Interviewer: The target is a MADF domain-containing protein from Obtectomera.
Target sequence: MWSNARELEFLEAYQRESILWNPKDARYKDKQLVHDAWLRISSDLDIPVEELKKKRDSLLATYRNHRRKVRLSLQSGAGAGSVYKPFWFAYDCMNSFLHDAVTSRKTLNTDTQVTKYLFPYMKPLI
Starting minibinder, our first baseline: MKIIGAYFSPSFSEDSGSYIVYIKLITDEGEKDFYVDVDPEDYENGVPFVFTYDKDREEWEVDIEN

The predicted pose of the binder on its target:
């Protein structure tokens, strides 16, 4: 039962728990402290941790796609009188705290079991 | 750790005006569920999902490339 208002409420709580999203947090690898952070959000919102993690995954994927579109629109230079502007209620909120973390994380976190699928064709692109 | 396959089950959400794509990722060490919002335009053009494993968190992540 997620509304935009509930999703923003989650994002505000998520932002306050930097251990969950900031690879530069000294405790980033501490599984118990990460779990404790999820429990705090779960208690605050009265939503089970597993559902919160699914919402986190969805919001991050959506944010990264919008950010990718923005970045590509800036790189197209010659025709770029108009930069892509995400028409998504959560973009500004997520960008305010994730724009540096996402960039740094991809550079520093090099584990690379990457597989690409072309939906709806349901096969790897390689 | 290797990906064996993935199942996709889309449904259109009138509230968001987007497709919500349920993904079940099957790996040699277990399965992981995702729900991903996809613009109608991206959905119509084809969505290249990318799965990355974060070793520090021991979690799979999903993204949309292109």
């Amino acid at each position: 039962m997620w509304s935009n208002a509930r999703e923003l409420e989650f994002l505000e709580a998520y932002q306050r728990e930097s251990i969950l999203w900031n690879p530069k947090d000294a405790r980033y690898k501490d599984k118990q402290l990460v779990h404790d952070a999820w429990l705090r959000i779960s208690s605050d919102l009265d939503i089970p941790v597993e559902e919160l993690k699914k919402k986190r995954d969805s919001l991050l994927a959506t944010y990264r796609n919008h950010r990718r579109k923005v970045r590509l629109s800036l790189q197209s230079g010659a025709g770029a009188g108009s930069v892509y502007k995400p028409f998504w209620f959560a973009y500004d909120c997520m960008n305010s705290f994730l724009h540096d973390a996402v960039t740094s994380r991809k550079t520093l976190n090099t584990d690379t079991q990457v597989t690409k699928y072309l939906f709806p064709y349901m096969k790897p692109l390689i | 750790m290797k990906i064996i396959g993935a199942y996709f089950s889309p449904s259109f959400s009138e509230d968001s005006g987007s497709y919500i794509v349920y993904i079940k990722l099957i790996t040699d060490e277990g399965e992981k569920d995702f729900y991903v919002d996809v613009d109608p335009e991206d959905y119509e053009n084809g969505v290249p999902f990318v799965f990355t494993y974060d070793k520090d968190r021991e979690e799979w992540e999903v993204d949309i490339e292109n």
All structures and binding outcomes here are computed; nothing has been measured. Take the first round: does the Y7M + D42E variant bind the target less well than the baseline?

Designer: Yes, it is predicted to bind less well, so the baseline stays. Tyr7, on the binder's first strand, only grazes the target's Met122; Met7 grazes Leu125 and Ile126 instead. Asp42, on the short helix, hydrogen-bonds to the target's Asn65 and forms a salt bridge with its Lys69, and Glu42 keeps both. The visible loss is next door to position 7, where the binder's Phe8 no longer rests on Met122. Swapping a flat aromatic ring for a flexible chain may have disturbed that edge, though the two changes came together.

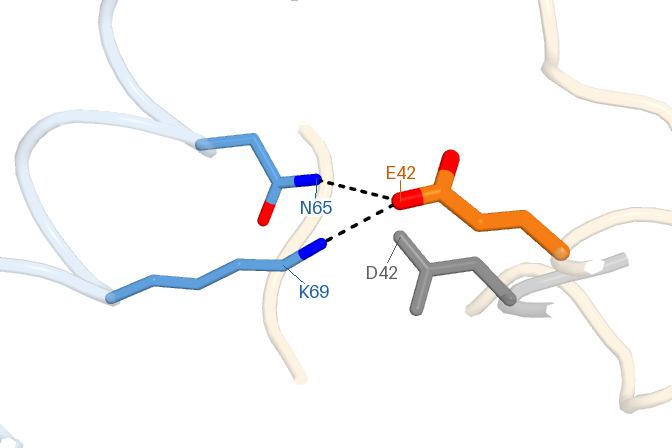
D42E beside the target's Asn65 and Lys69, with the old side chain gray, the new one orange and the target's residues blue. The close-ups each come from a single predicted structure, whose polar contacts are dashed; the discussion ignores those that don't recur across predictions.

Interviewer: Next, assess whether the Y53F + D63R variant is likely to gain or lose affinity for the target.

Designer: Likely to lose affinity, by prediction, and the baseline is unchanged. Tyr53, on the fourth strand, touches the target's Asp111 and Gln113 only lightly. Asp63, on the last strand, does more: it lies against the target's Arg64 and pairs with Lys106. With both changes in, the model finds no trustworthy placement for the binder. A likely factor is charge, since Arg63 would put a positive group among positive ones.

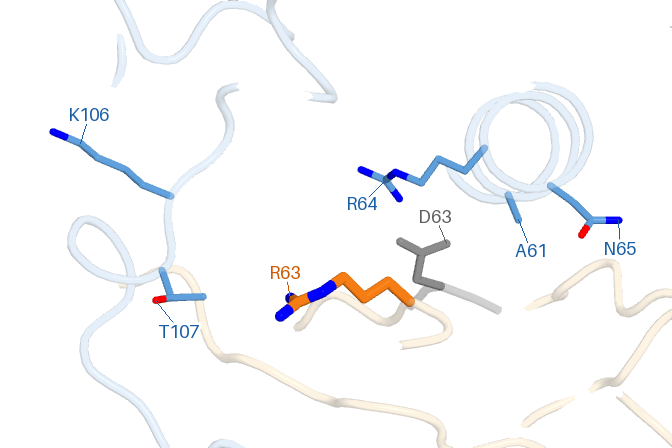
D63R with the target's Arg64 and Lys106, and Ala61, Asn65 and Thr107 nearby.

Interviewer: Where does the D39N + E58V + E59L variant stand relative to the baseline in terms of binding the target?

Designer: Far behind the baseline, according to the predictions, so it isn't carried forward. All three positions hold acids facing bases on the target: Asp39, in a loop, pairs with Lys69, while Glu58 and Glu59, on the last strand, pair with Lys31 and Arg56. The variant has no reliable modelled pose, so its new contacts can't be read. My inference is that removing three negative charges costs attraction to a basic surface. How much each one matters can't be separated.

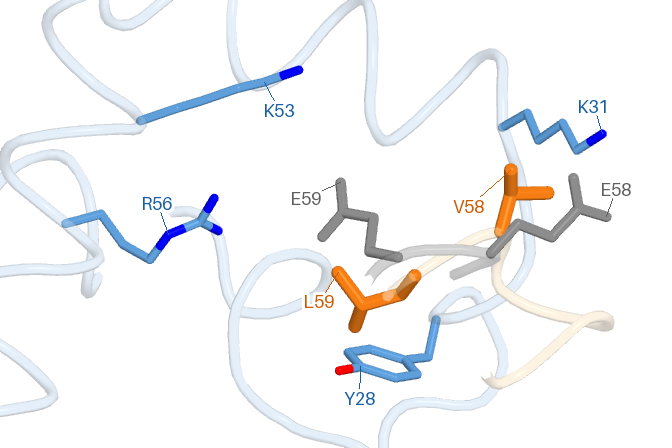
E58V and E59L with the target's Tyr28, Lys31, Lys53 and Arg56.

Interviewer: Suppose F8M + F34D + T52R were introduced into the binder. What would happen to its binding?

Designer: It would probably weaken a great deal, and the baseline holds. Phe8, on the first strand, sits against the target's Tyr117, Phe119 and Met122. Phe34, on the third strand, covers Asp57, and Thr52, on the fourth, lightly meets Asp111, Gln113 and Val114. None of this survives in a dependable model. One plausible reason is that Asp34 would set a negative charge beside the target's own Asp57. Phe8 also gives up its ring, and the round can't rank the two.

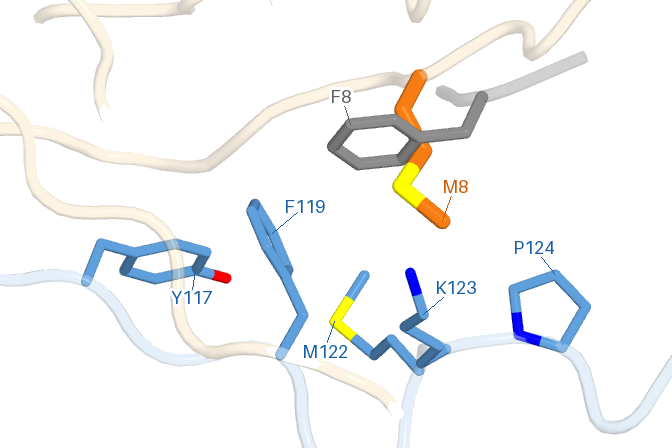
F8M with the target's Tyr117, Phe119, Met122, Lys123 and Pro124.

Interviewer: Is the E59V + E65S variant going to bind the target worse?

Designer: Yes, worse, on the computed ranking, and the baseline remains. Both residues are on the binder's last strand. Glu59 makes a salt bridge with the target's Arg56, and Glu65 has slight contact with Arg68 and Lys116. The model can't place the variant with any certainty. Valine and serine are both uncharged, so I'd infer that lost attraction to those bases contributes.

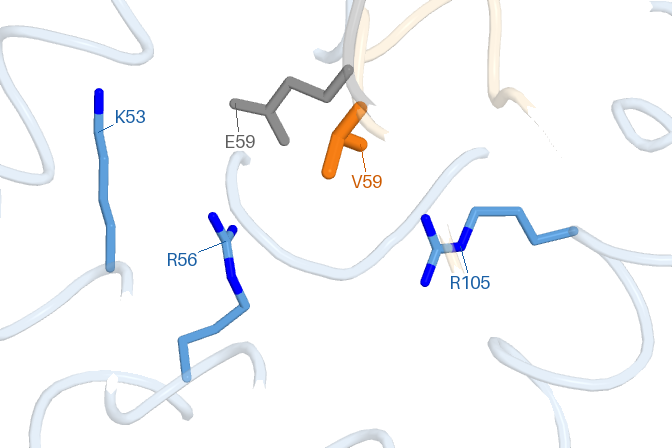
E59V with the target's Lys53, Arg56 and Arg105.

Interviewer: Does the V36D + D37T + E58D variant bind the target less well than the baseline?

Designer: Yes, much less well by prediction, so we keep the baseline. Val36 and Asp37 are neighbors on the third strand, with light contacts to the target's Ser58, Ala61 and Thr62. Glu58, on the last strand, stacks along Lys31 and pairs with it. The predicted complex becomes too uncertain to interpret. Asp58 keeps the negative charge but is shorter, so it may reach Lys31 less well. Val36 also swaps a greasy side chain for a charged one, and the effects can't be told apart.

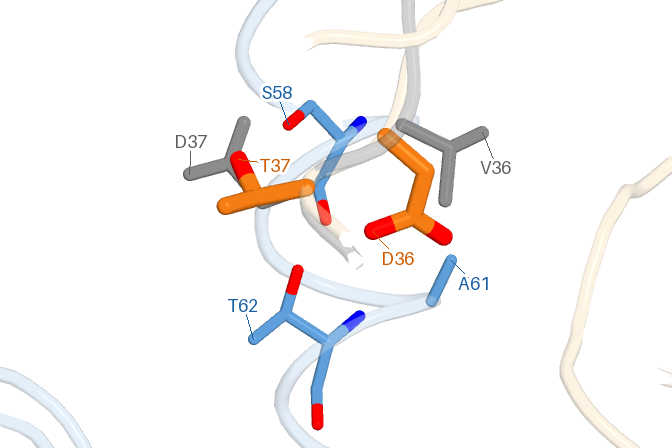
V36D and D37T, laid onto the earlier design's pose, with the target's Ser58, Ala61 and Thr62.

Interviewer: Assess whether the D56E + E58Q variant is likely to gain or lose affinity for the target.

Designer: Likely to lose a lot of affinity, as modelled; the baseline doesn't move. Asp56 is in the loop leading into the last strand and rests against the target's Lys29. Glu58, just beyond it, holds Lys31 through a salt bridge. No clear arrangement emerges for the variant. Glutamine is close to glutamate in size but has no charge, so it can't form that salt bridge, which may be part of the cost. D56E keeps its charge and only lengthens the chain, yet its share is unknown.

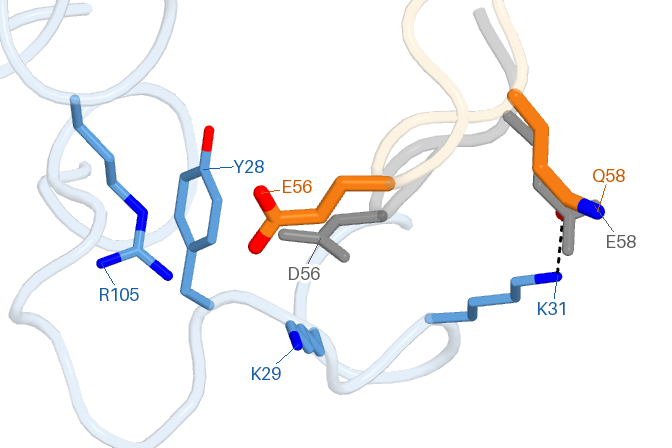
D56E and E58Q with the target's Tyr28, Lys29, Lys31 and Arg105.

Interviewer: Where does D56V + W60Y + I64D stand relative to the baseline in binding the target?

Designer: Well behind the baseline, the predictions say, and it is dropped. Asp56 sits by the target's Lys29, and Trp60, on the last strand, just reaches Gln113. Ile64, near the end of that strand, nestles against Asn65 while its backbone hydrogen-bonds to Arg68. The variant yields no pose worth trusting. I64D swaps a greasy side chain for a charged one and D56V does the reverse, so both invert the local chemistry. That is a reasonable suspicion, not an isolated cause.

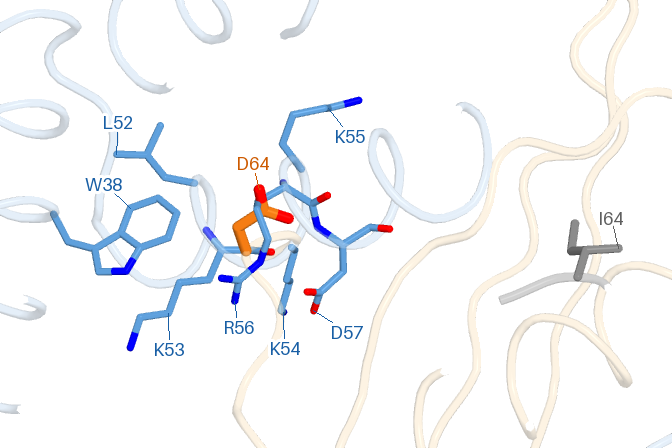
I64D, laid onto the earlier design's pose, with the target's Trp38, Leu52, Lys53, Lys54, Lys55, Arg56 and Asp57.

Interviewer: Suppose F8V + G46L + V47W were introduced. What would happen to binding?

Designer: It would probably weaken badly, so the baseline carries on. Phe8 again loses its ring, this time to a smaller side chain, where it had been lying on the target's Tyr117, Phe119 and Met122. Gly46, in a loop, skims Leu118, Phe119 and Pro120. Val47 begins the fourth strand, joined backbone to backbone with Phe119. The model loses its grip on the whole arrangement. Leucine and tryptophan add bulk where the binder runs close to the target, which may crowd that pairing.

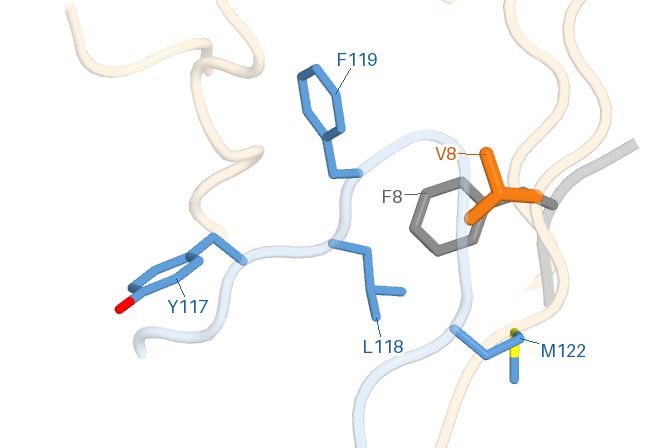
F8V with the target's Tyr117, Leu118, Phe119 and Met122.

Interviewer: Is the Y43W + R57L variant going to bind the target worse?

Designer: Yes, worse, by prediction, and the baseline stands. Tyr43, on the short helix, lies against the target's Phe119. Arg57, in the loop before the last strand, is much busier: its side chain hydrogen-bonds to the backbone of Ile19, Leu20 and Tyr28, and it also covers Leu20, Tyr28 and Val34. The variant can't be placed confidently. Leucine's side chain can't hydrogen-bond at all, a likely handicap here, although Y43W changed at the same time.

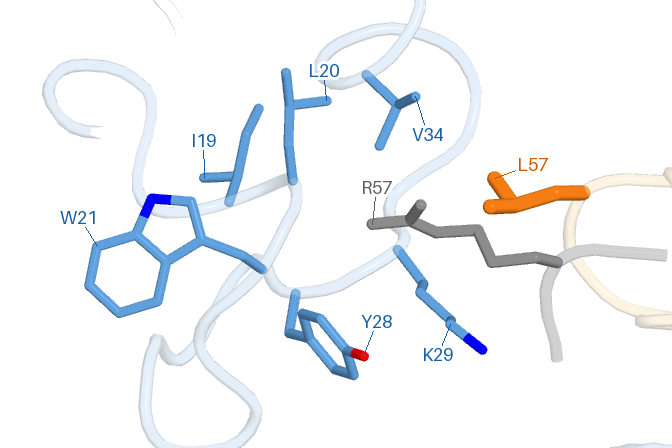
R57L with the target's Ile19, Leu20, Trp21, Tyr28, Lys29 and Val34.

Interviewer: Does the I3F + F49E variant bind the target less well than the baseline?

Designer: Yes, far less well on the computed ranking, leaving the baseline in place. Ile3, near the start of the chain, leans on the target's Thr115. Phe49, on the fourth strand, pairs through its backbone with Tyr117 and sets its ring against Phe119. The predicted pose falls apart. Glu49 would offer a charge where an aromatic ring had met another, a poor exchange on general grounds. I3F may matter too.

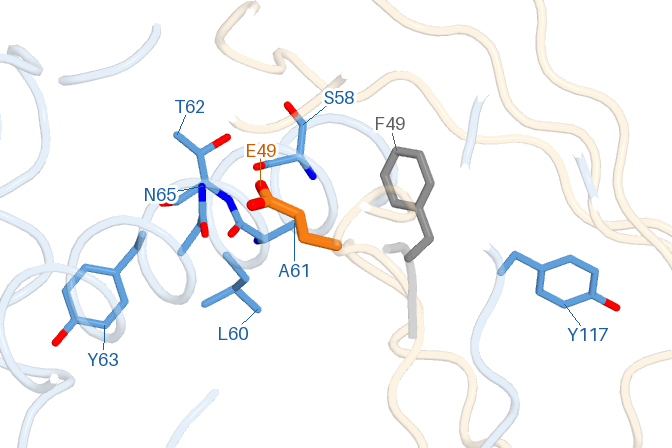
F49E, laid onto the earlier design's pose, with the target's Ser58, Leu60, Ala61, Thr62, Tyr63, Asn65 and Tyr117.

Interviewer: Assess whether Y53F + K55D + R57Q is likely to gain or lose affinity.

Designer: Likely to lose affinity, and heavily, in the predictions; the baseline survives. Tyr53 has its light contacts with the target's Asp111 and Gln113. Lys55, in the loop after the fourth strand, forms a salt bridge with that same Asp111, and Arg57 makes its cluster of contacts around Ile19, Leu20, Tyr28 and Val34. The variant gives no settled model. Asp55 would face Asp111 with like charge, a probable source of repulsion, while Gln57 is shorter than arginine and uncharged.

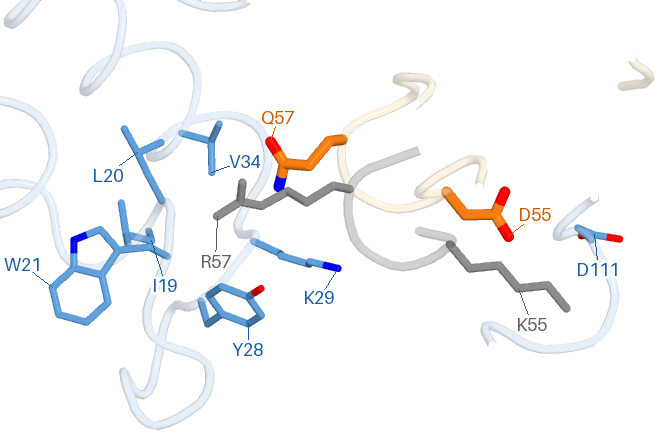
K55D and R57Q with the target's Ile19, Leu20, Trp21, Tyr28, Lys29, Val34 and Asp111.

Interviewer: Where does the Y53H + E65Q variant stand relative to the baseline?

Designer: Behind the baseline, as predicted, so nothing is adopted. Both positions have only light contact: Tyr53 with the target's Asp111 and Gln113, Glu65 with Arg68 and Lys116. Still, the variant has no pose the model supports firmly. Gln65 loses the charge that suits two basic neighbors, which may count against it, but contacts this slight don't really explain the result.

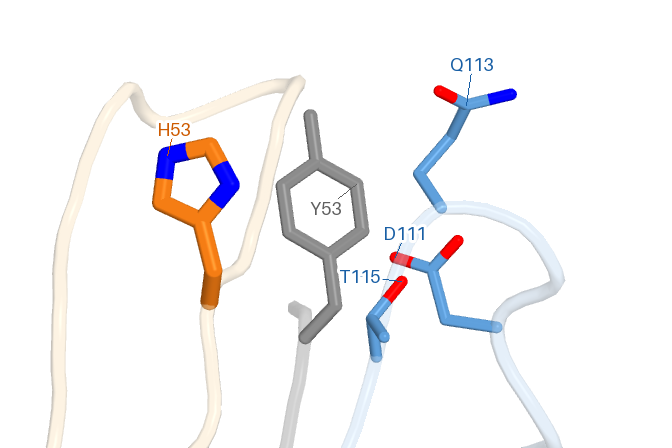
Y53H with the target's Asp111, Gln113 and Thr115.

Interviewer: Suppose Y53E + N66Q were introduced into the binder. What would happen?

Designer: Its binding would probably weaken, and we return to the baseline. Tyr53 is the same strand position near Asp111. Asn66, the last residue, has marginal contact with the target's Arg68 and Lys116. Again the placement is unresolved. Glu53 would bring a negative charge close to Asp111, so repulsion is a fair guess. N66Q merely lengthens a polar side chain, and its part is unclear.

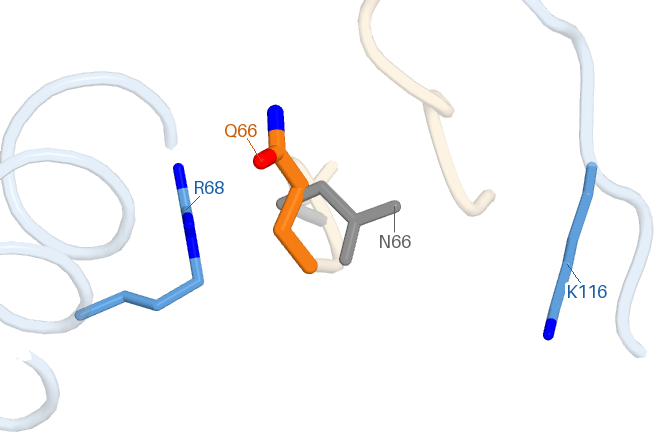
N66Q with the target's Arg68 and Lys116.

Interviewer: Is the M1S + S16K variant going to bind the target worse?

Designer: No, better, by prediction, and it becomes the new baseline. The contacts don't say why. Ser1, at the start of the chain, grazes the target's Gln113 just as Met1 did. Ser16, in a loop, had no lasting contact, and Lys16 arrives near the target's Lys55, a like charge that shouldn't help by itself. Elsewhere, the binder's Glu61 even loses its salt bridge with Arg64. So I'd carry both changes forward without crediting either.

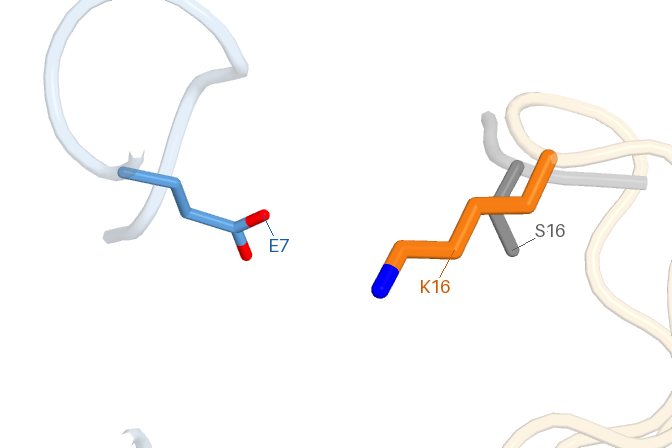
S16K with the target's Glu7.

Interviewer: Working from that new baseline, does the D42E + E58Q + E59R variant bind the target less well?

Designer: Yes, much less well in the predictions, so M1S + S16K remains the baseline. Asp42 now pairs with the target's Lys69, Glu58 with Lys31, and Glu59 with both Lys53 and Arg56. The variant leaves no readable interface. Arg59 would turn attraction into repulsion against two bases, and Gln58 drops another charge, so electrostatics is the natural suspect. D42E keeps its charge, but its effect isn't isolated.

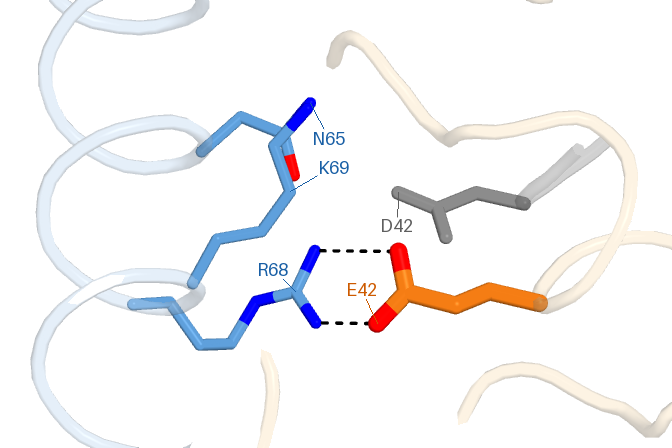
D42E with the target's Asn65, Arg68 and Lys69.

Interviewer: Assess whether the D42T + P48V + D54N variant is likely to gain or lose affinity for the target.

Designer: Likely to gain a great deal of affinity, by prediction, and it becomes the baseline. Thr42, on the helix, gives up the salt bridge with the target's Lys69. Val48, on the fourth strand, now covers Lys116, where Pro48 only skimmed Tyr117 and Leu118. Asn54, at the end of that strand, keeps the hydrogen bond to Tyr28. Elsewhere, Asp37 gains a salt bridge with Lys55 and Lys16 a hydrogen bond to Trp2's backbone, while Lys32 and Asp33 lose salt bridges with Asp57 and Lys54. Valine generally suits a strand better than proline, which may help, but the three changes can't be separated.

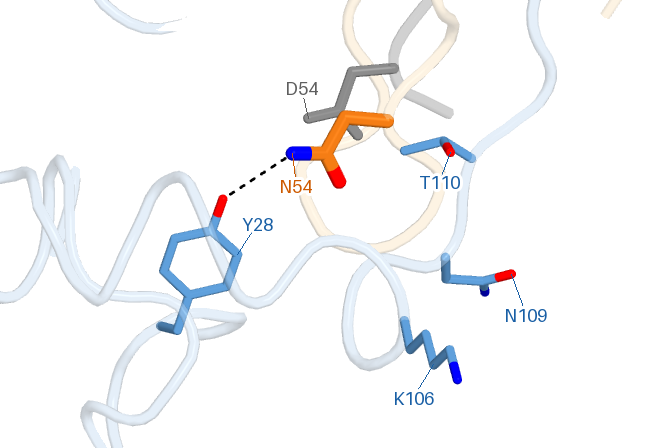
D54N with the target's Tyr28, Lys106, Asn109 and Thr110.

Interviewer: Where does D37S + R57Y stand relative to this latest baseline?

Designer: Far behind it, the predictions say, so the baseline keeps Asp37 and Arg57. This time the pose can be read. Tyr57 still hydrogen-bonds to the backbone of the target's Leu20, adds Ile19 and stays against Tyr28, but leaves Val34. Ser37, on the third strand, loses Asp37's salt bridge with Lys55. Asn54 also drops its bond to Tyr28, though Lys32 and Asp33 regain their salt bridges. Two charged side chains became neutral, which may matter, but the contact changes are too mixed to explain so large a drop.

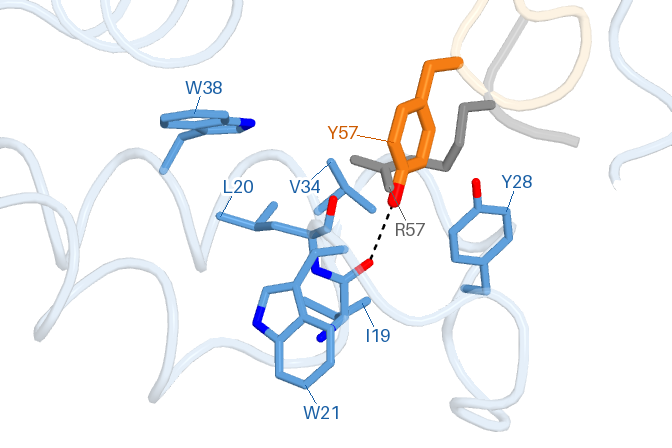
R57Y with the target's Ile19, Leu20, Trp21, Tyr28, Val34 and Trp38.

Interviewer: Suppose A6K + D37I + R57K were introduced into the same baseline. What would happen to its binding?

Designer: It would probably weaken severely, and the baseline is retained. Ala6, on the first strand, has no lasting contact to lose. Asp37 has its salt bridge with the target's Lys55, which isoleucine can't form. Arg57 has its side-chain bond to Leu20's backbone and its cover over Tyr28 and Val34. The model no longer places the binder securely. Lys57 keeps the positive charge but has fewer hydrogen-bonding groups than arginine, so charge alone may not be enough there.

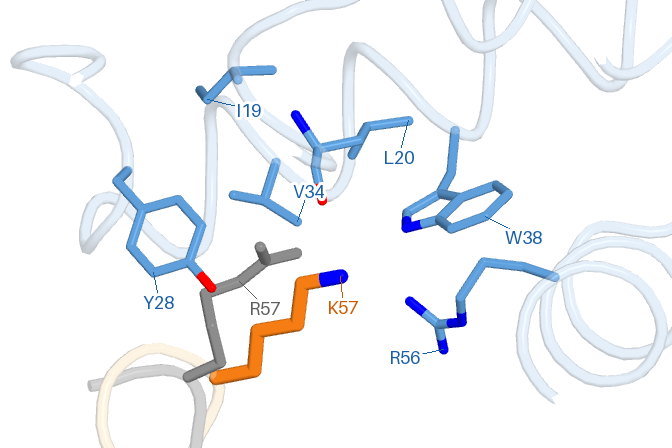
R57K, laid onto the earlier design's pose, with the target's Ile19, Leu20, Tyr28, Val34, Trp38 and Arg56.

Interviewer: Which design stands as the best, then?

Designer: The one carrying M1S + S16K + D42T + P48V + D54N, predicted to bind far better than the starting minibinder.
Final design: SKIIGAYFSPSFSEDKGSYIVYIKLITDEGEKDFYVDVDPETYENGVVFVFTYNKDREEWEVDIEN

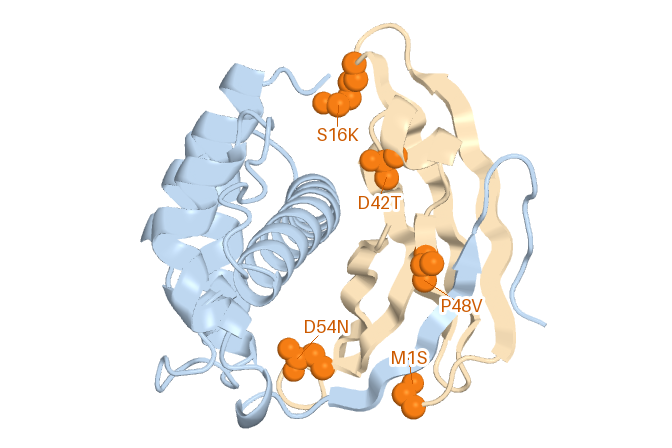
The whole final complex, with the target pale blue, the binder pale orange and the side chains that differ from the start shown as orange spheres.

Interviewer: What does this target want from a binder?

Designer: The predictions favor three things. First, acids facing its basic patches. Glu58 and Glu59 answer Lys31 and Arg56, Asp63 answers Arg64 and Arg105, and Asp37 answers Lys55. Every replacement tried at these positions sits in a losing round, including the shorter acid at 58.

Second, an arginine at 57, reaching the backbone of Leu20 and covering Tyr28 and Val34. Leucine, glutamine, tyrosine and lysine all appear in losing rounds. Lys55 beside it suits Asp111, and an acid there is best avoided.

Third, a fourth strand that pairs with the target's strand from Asp111 to Thr115, with greasy or aromatic side chains around it. Phe8 belongs against Tyr117, and neither methionine nor valine did well in its place. Keep acids away from Phe34, Phe49 and Ile64, and be wary of bulk at 46 and 47.

Not every charge is precious: Thr42 and Asn54 both belong to the best design, although each replaced an acid. And since every round combined changes, these are leanings about positions, not proof about single residues.